# Designing a nanobody against a molybdopterin synthase subunit

The target is the molybdopterin synthase sulfur carrier subunit from Reichenbachiella.

Target sequence: MSDFQIKVVAFGIARDIMGGKQLELVVQEGATVSIAMSLLKEKFPAFEQLTSLNLAINEEYVNGDYQIKSGDELVLIPPVSGG

Starting nanobody, numbered sequentially along the chain: QGQLVESGGGLVQPGGSLRLSCADAGSGDIILGMGWYRQAPGKERELVARIRASGVTSYADFVKGRFTISRDNAKSTLYLQMNSLKPEDTAMYYCAKGVVTQSGPIPEYWGQGTRVTVSA

This is the structural model for those sequences.
């Protein structure tokens, strides 16, 4: 029926790719984390270059199957290994 | 260790105010959220307030409207402004943070606590 907004919070290189610390992403009711990531890759193609990216919803790690809810906060956590 | 240090507790009369501070001397960890918890004698530790990475805040039902959580990222300090204090607020108050560690689960790091006593 309706779209809703979620906050996307980025760290490390994900912040560079998004051009900021966070943004609002509009998703459709029933959208999964995989769908949200697909939308982000359309907006910011550089995300395709990341070999791994950990994802959290509301301070808990999730996988692509997680079904997003209104008010959720999606956190993009790149690999922690340094140079 | 590269941890949280609470301060600002003390003895206060009912209706009074206190501002708790939590200095995060930690590294450049990715912080998913921070919060204040409290533990009264003989009771389990309970959540008071939490602030997410985005800045979104939440409060336990018993403190909503009286307390305000905030974070100053420049100073790496978490605050809890406590107004209209009641004797029931007497407890040890703890700061906690949830961080991302190398490949591991998200642990919570705790400070040593600061005591708040509300009594005439």
């Amino acid at each position: 029926m309706s779209d809703f907004q979620i906050k996307v919070v980025a760290f490390g290189i994900a912040r560079d790719i998004m051009g900021g610390k966070q943004l609002e992403l509009v998703v459709q009711e029933g959208a999964t984390v995989s769908i949200a990531m697909s939308l982000l890759k359309e907006k910011f193609p550089a995300f395709e270059q990341l070999t791994s990216l950990n994802l959290a919803i509301n301070e808990e790690y999730v996988n692509g199957d997680y079904q997003i809810k209104s008010g959720d906060e999606l956190v993009l956590i790149p690999p922690v290994s340094g140079g | 260790q590269g941890q949280l240090v609470e301060s600002g507790g003390g003895l206060v009369q009912p209706g009074g105010s206190l501002r708790l501070s939590c200095a995060d001397a930690g590294s450049g960890d990715i912080i998913l959220g921070m919060g204040w918890y409290r533990q009264a004698p003989g009771k389990e530790r309970e959540l008071v307030a939490r602030i997410r990475a985005s800045g979104v805040t939440s409060y336990a039902d018993f403190v909503k409207g009286r307390f305000t959580i905030s974070r100053d990222n420049a100073k790496s300090t978490l605050y809890l402004q406590m107004n209209s204090l009641k004797p029931e607020d007497t407890a040890m108050y703890y700061c906690a943070k949830g961080v991302v560690t190398q490949s591991g689960p998200i642990p919570e790091y705790w400070g040593q606590g600061t005591r708040v006593t509300v009594s005439a």

All structures and effects on binding are computed estimates, and none has been tested by experiment.

Variant 1. Leu32→Phe + Ser54→Asp ranks worse than the starting nanobody, which serves as the first parent. The mutations put an aromatic ring in the binder's CDR1 loop and a negative charge in CDR2. Neither parent nor variant can be placed reliably on the target, so contacts cannot explain the result.

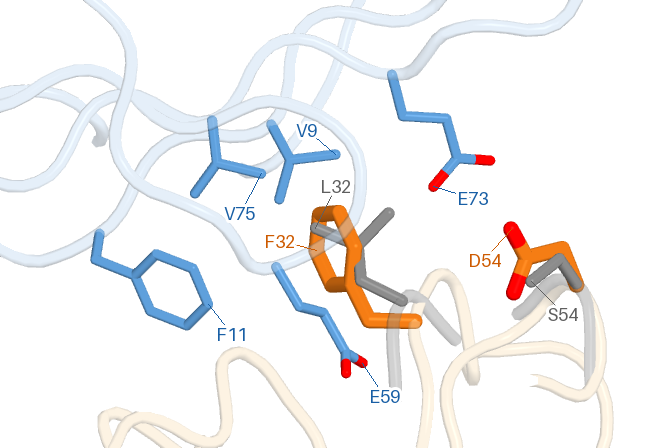
Leu32→Phe + Ser54→Asp, with the parent overlaid on the variant's pose: old side chains are gray, new ones orange, and target Val9, Phe11, Glu59, Glu73 and Val75 blue. Each close-up shows one of several predicted models, with close polar atoms joined by dashes; the description keeps to bonds found in a majority of the models.

Variant 2. Ile106→Arg leaves the ranking about the same. A hydrophobic side chain in CDR3 becomes long and positively charged, but the binding geometry remains uncertain and the parent is kept.

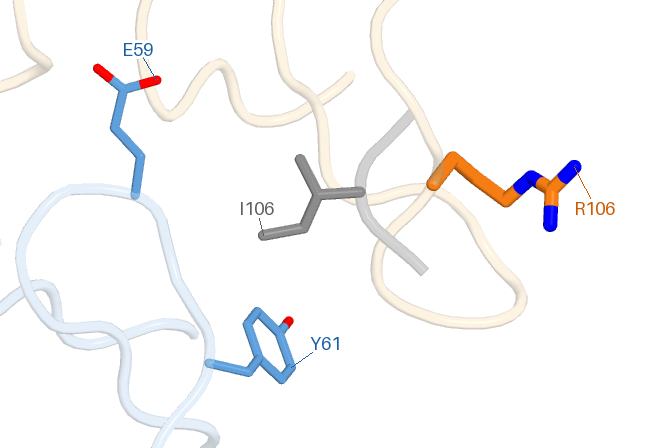
Ile106→Arg, with target Glu59 and Tyr61.

Variant 3. Ser54→Phe + Ile106→Gln gives a predicted loss. CDR2 gains bulk while CDR3 gains a polar amide. With no dependable model of the complex, this pair alone cannot show which change is responsible.

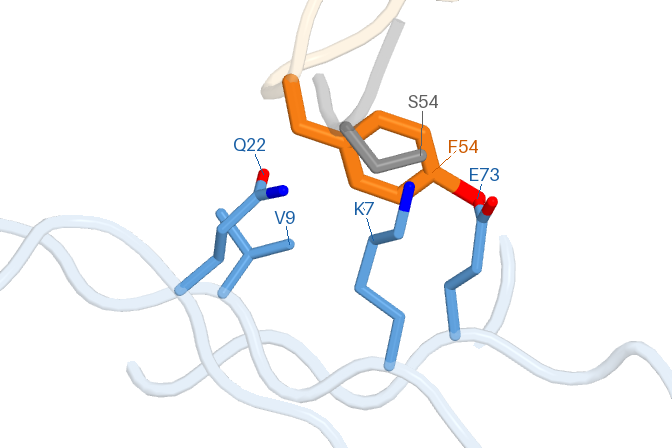
Ser54→Phe, with target Lys7, Val9, Gln22 and Glu73.

Variant 4. Ile106→Gln alone ranks about level with the parent and is not adopted. The placement is still unresolved, but the comparison is useful: since glutamine makes little difference by itself, Ser54→Phe probably caused the loss in variant 3.

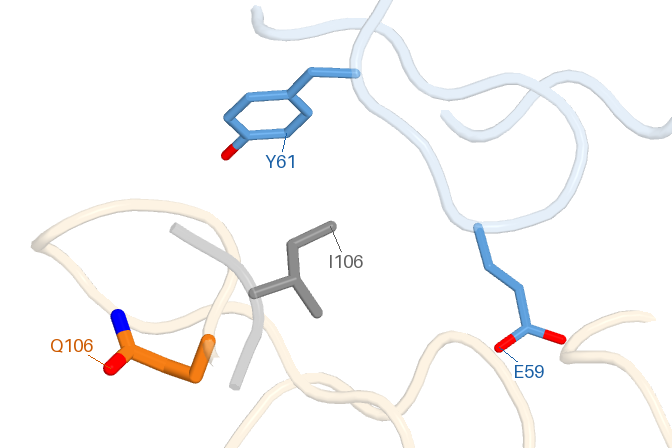
Ile106→Gln, with target Glu59 and Tyr61.

Variant 5. With Ser54→Lys + Val100→Leu, the design ranks worse. It adds a flexible cation to CDR2 and a larger aliphatic group to CDR3, and there are no trustworthy contacts by which to judge either.

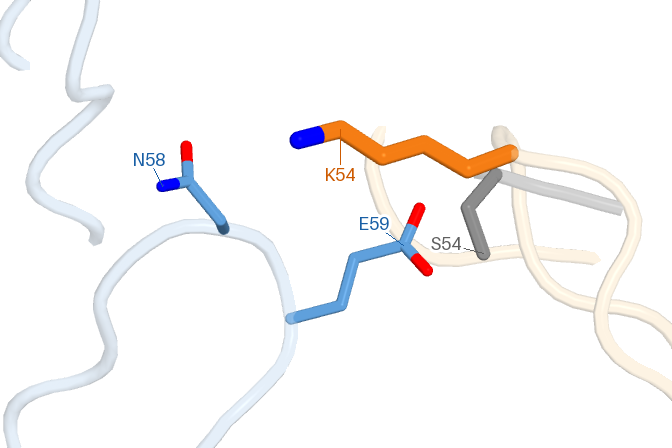
Ser54→Lys near target Asn58 and Glu59, with the parent overlaid on the variant's pose.

Variant 6. Ser54→Asn + Val100→Arg brings a predicted loss. The same two positions now carry an amide and a positive charge. The nanobody again finds no clear orientation, leaving the cause open.

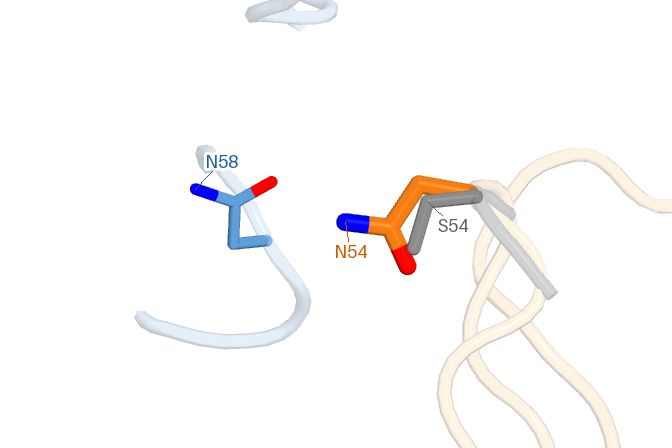
Ser54→Asn near target Asn58, with the parent overlaid on the variant's pose.

Variant 7. Ile30→Leu ranks worse. This CDR1 swap preserves size and hydrophobicity while moving the side chain's branch point. Shape may therefore matter here, although the model is too uncertain to show how.

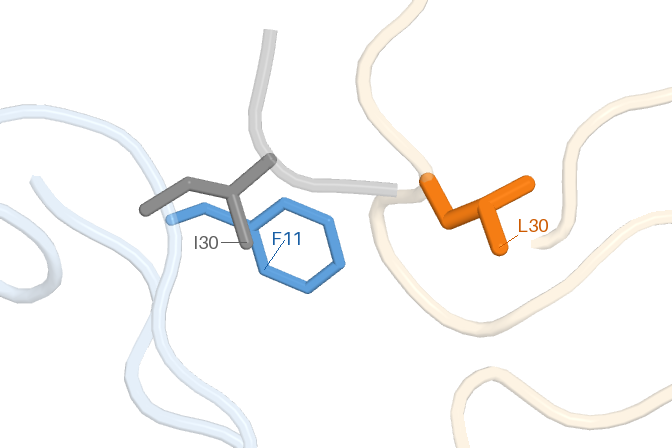
Ile30→Leu near target Phe11, with the parent overlaid on the variant's pose.

Variant 8. For Ile31→Phe + Arg52→Lys, the prediction is a loss. CDR1 acquires a ring, and CDR2 keeps its charge but gives up arginine's broad hydrogen-bonding group. Without a reliable complex, the two effects cannot be separated.

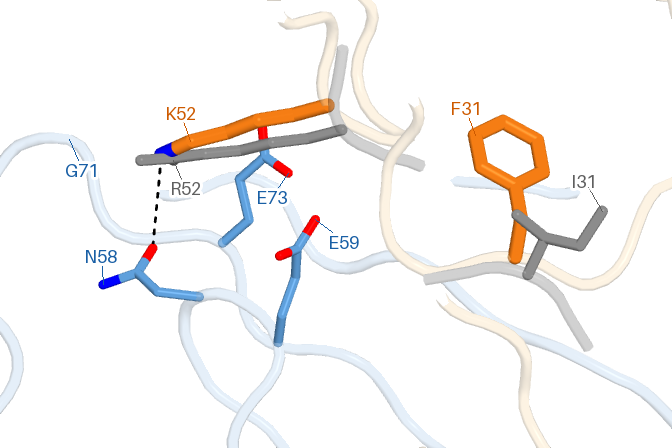
Ile31→Phe + Arg52→Lys, with target Asn58, Glu59, Gly71 and Glu73.

Variant 9. Val56→Ser ranks better and becomes the parent. The nanobody now has a credible placement, in which Ser56 of CDR2 hydrogen-bonds to target Lys7 and Glu73. A hydroxyl can accept a hydrogen bond from lysine and donate one to glutamate. Valine's side chain can do neither, which plausibly explains why serine suits this charged patch.

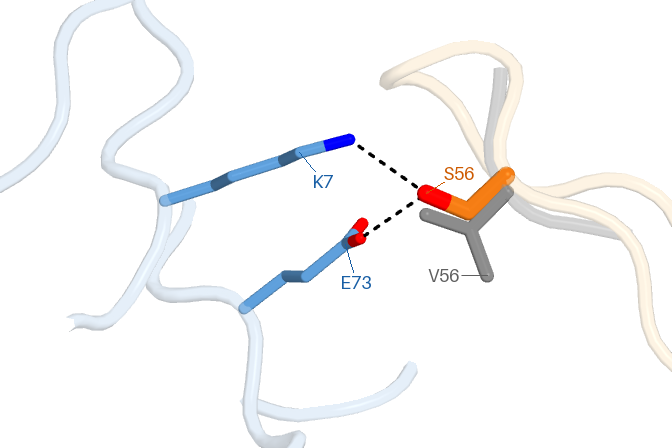
Val56→Ser, with target Lys7 and Glu73.

Variant 10. Asp29→Phe + Gln102→Arg produces a large predicted loss. In the parent, Asp29 of CDR1 has no persistent target contact, and Gln102 of CDR3 only grazes target Val80 and Gly82. The variant no longer docks convincingly, an effect that these sparse contacts do not explain.

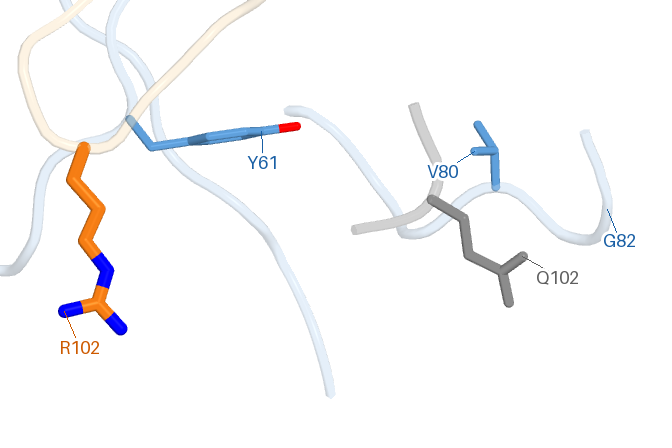
Gln102→Arg near target Tyr61, Val80 and Gly82, with the variant overlaid on the parent's pose.

Variant 11. Ser56→Asn ranks worse. The parent's hydrogen bonds to target Lys7 and Glu73 give way to an uncertain placement. Asparagine is polar too, so polarity alone seems insufficient: the site may need the short reach and geometry of serine's hydroxyl.

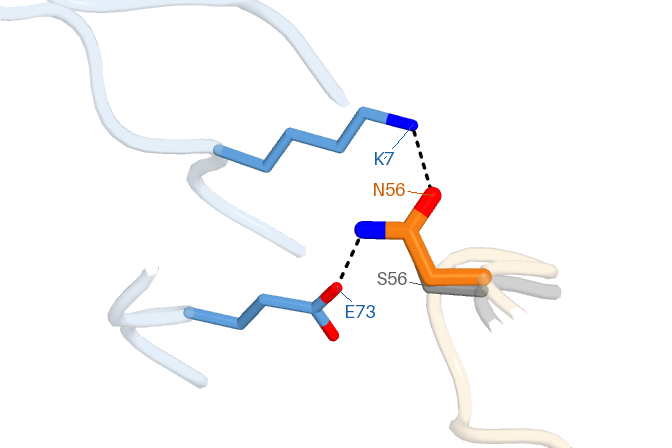
Ser56→Asn, with target Lys7 and Glu73.

Variant 12. Gly33→Arg + Ser54→Tyr ranks far worse. In the parent, Gly33 of CDR1 brushes target Glu59, and Ser54 hydrogen-bonds to target Glu73. Both replacements are much larger, and the complex loses its defined arrangement. Crowding could outweigh any attraction between arginine and glutamate, though neither mutation is tested alone.

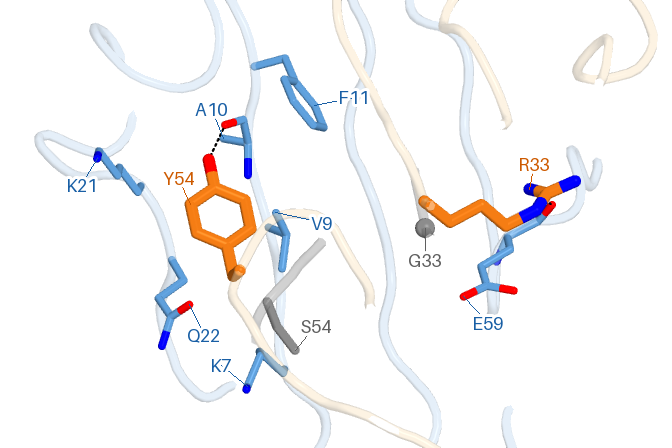
Gly33→Arg + Ser54→Tyr, with target residues including Lys7, Val9, Phe11, Gln22 and Glu59.

Variant 13. Asp29→Phe + Gly98→Arg yields a large predicted gain, and both mutations pass into the parent. Gly98 in CDR3 has no lasting target contact, whereas Arg98 lies against target Glu59, hydrogen-bonds to its backbone and forms a salt bridge with target Glu60. A long, positive side chain is a natural match for this acidic loop. Binder position 29 makes no consistent contact before or after, so the contacts point toward arginine, but its contribution is not isolated.

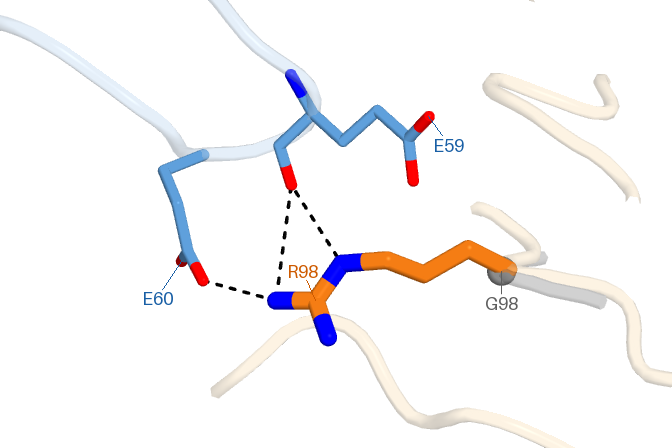
Gly98→Arg, with target Glu59 and Glu60.

Variant 14. With Pro107→Val, the modelled interface improves, and this becomes the parent. Neither residue at this CDR3 position holds a contact with the target. Elsewhere, the backbone of binder Gly104 gains a hydrogen bond to target Tyr61, while binder Leu32 leaves target Ile77 and binder Arg52 loses its hydrogen bond to target Asn58. The benefit is probably indirect: removing proline's ring may let the loop settle differently.

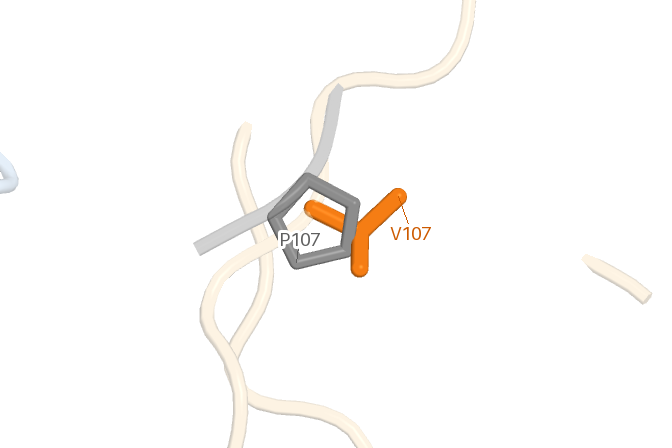
Pro107→Val, with no target residue near enough to be drawn.

Variant 15. Ala53→Tyr makes the modelled interface deteriorate sharply. Alanine in CDR2 rests against target Phe11, and tyrosine reaches target Val9 as well. However, target Glu73 loses its salt bridge with binder Arg52 and its hydrogen bond with binder Ser56, while Arg52 bonds to target Asn58 again. The ring appears to add hydrophobic contact at the expense of the neighboring polar network.

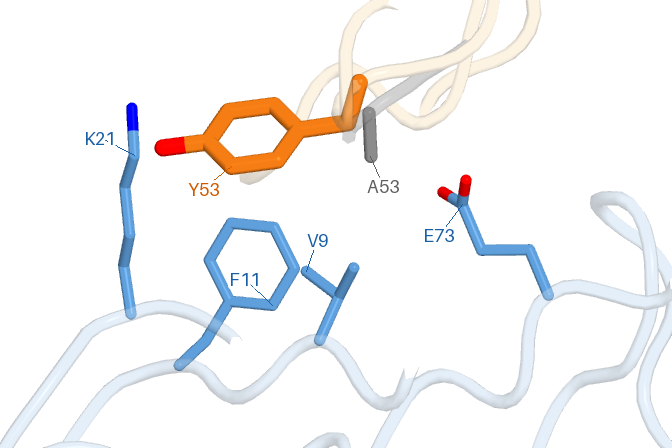
Ala53→Tyr, with target Val9, Phe11, Lys21 and Glu73.

Variant 16. Ser54→Thr + Ile106→Tyr ranks far worse. Thr54 keeps the hydrogen bond to target Glu73 and adds packing against target Lys7, Val9 and Glu73. Tyr106 retains isoleucine's contacts with target Glu60 and Tyr61 and adds a hydrogen bond to Glu60. The cost may lie with their neighbors: binder Ala53 leaves target Phe11, binder Ser56 loses its bond to target Lys7, and binder Arg52 shifts its packing from target Glu73 to Asn58, where it also hydrogen-bonds. Richer contacts at the mutated sites need not improve the whole interface.

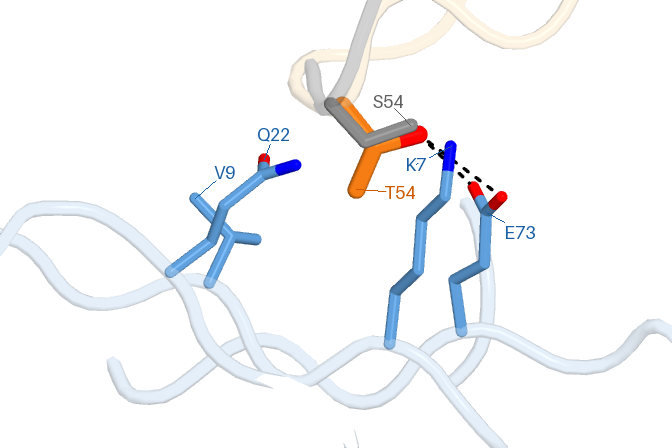
Ser54→Thr, with target Lys7, Val9, Gln22 and Glu73.

Variant 17. Ser54→Leu + Gln102→Met gives a large predicted loss. Leu54 sits against target Lys7, Val9, Gln22 and Glu73 but has no hydroxyl to bond with the glutamate. Again, binder Ala53 parts from target Phe11 and binder Ser56 loses its bond to target Lys7, while binder Arg52 bonds to target Asn58. Met102, like glutamine, only skims target Val80 and Ser81. Extra bulk at position 54 is thus the likelier cause, though the pairing leaves this unproven.

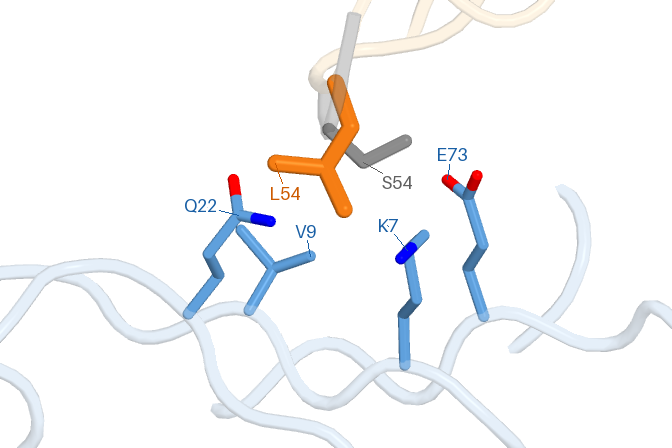
Ser54→Leu, with target Lys7, Val9, Gln22 and Glu73.

Variant 18. Ile30→Val + Gly104→Val ranks worse, so the parent stands. The shorter Val30 still meets target Phe11 but no longer reaches target Ile77, which binder Leu32 now touches. Val104 keeps the backbone hydrogen bond to target Tyr61 and also presses against that residue. Either reduced reach in CDR1 or the loss of glycine's flexibility in CDR3 could account for the result.

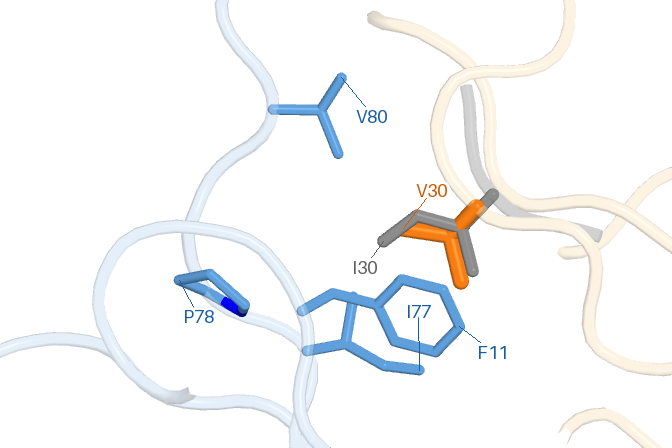
Ile30→Val, with target Phe11, Ile77, Pro78 and Val80.

The best design overall is variant 14, carrying Asp29→Phe + Val56→Ser + Gly98→Arg + Pro107→Val. It ranks far better than the start, and its interface is predicted with confidence.

Final sequence: QGQLVESGGGLVQPGGSLRLSCADAGSGFIILGMGWYRQAPGKERELVARIRASGSTSYADFVKGRFTISRDNAKSTLYLQMNSLKPEDTAMYYCAKRVVTQSGPIVEYWGQGTRVTVSA

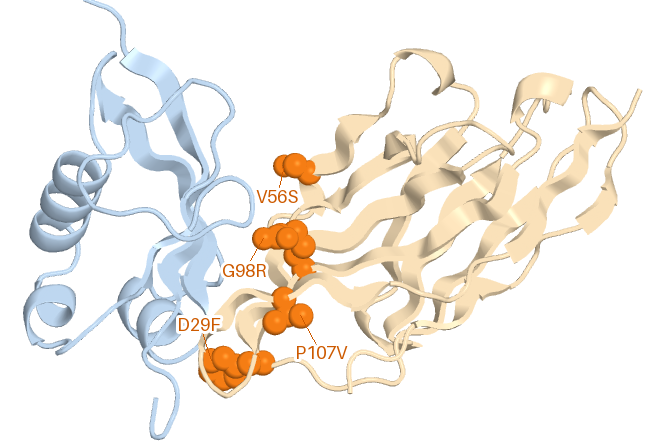
The final complex, with the target pale blue, the binder pale orange and the side chains that differ from the start as orange spheres.

Against this target, the predictions favor positive side chains facing the acidic loops. In the final model, binder Arg98 forms salt bridges with target Glu59 and Glu60, and binder Arg50 also pairs with Glu59. Binder Arg52 pairs with target Glu73 and hydrogen-bonds to the backbone of target Gly71. Beside these charges, small CDR2 residues are preferred: Ser54 and Ser56 offer hydroxyls to target Glu73, Ser56 also reaches target Lys7, and Ala53 fits against target Phe11.

Hydrophobic side chains complete the modelled interface. Binder Ile30 covers target Phe11 and Ile77, binder Val100 also meets Ile77, and binder Ile106 lies along target Glu60 and Tyr61. Binder Phe29 touches target Val80 in the final model, although that contact is not steady when the mutation first appears. In CDR3, valine is favored over proline at 107, perhaps because it lets the Gly104 backbone bond to target Tyr61.

The predictions chiefly discourage enlarging binder positions 53, 54 and 56. Tyrosine at 53 and asparagine at 56 each rank below their parent, as does every variant that replaces Ser54, though always alongside a second mutation. They favor a compact CDR2 that preserves the polar network around target Lys7 and Glu73, even where a larger side chain would touch more of the target.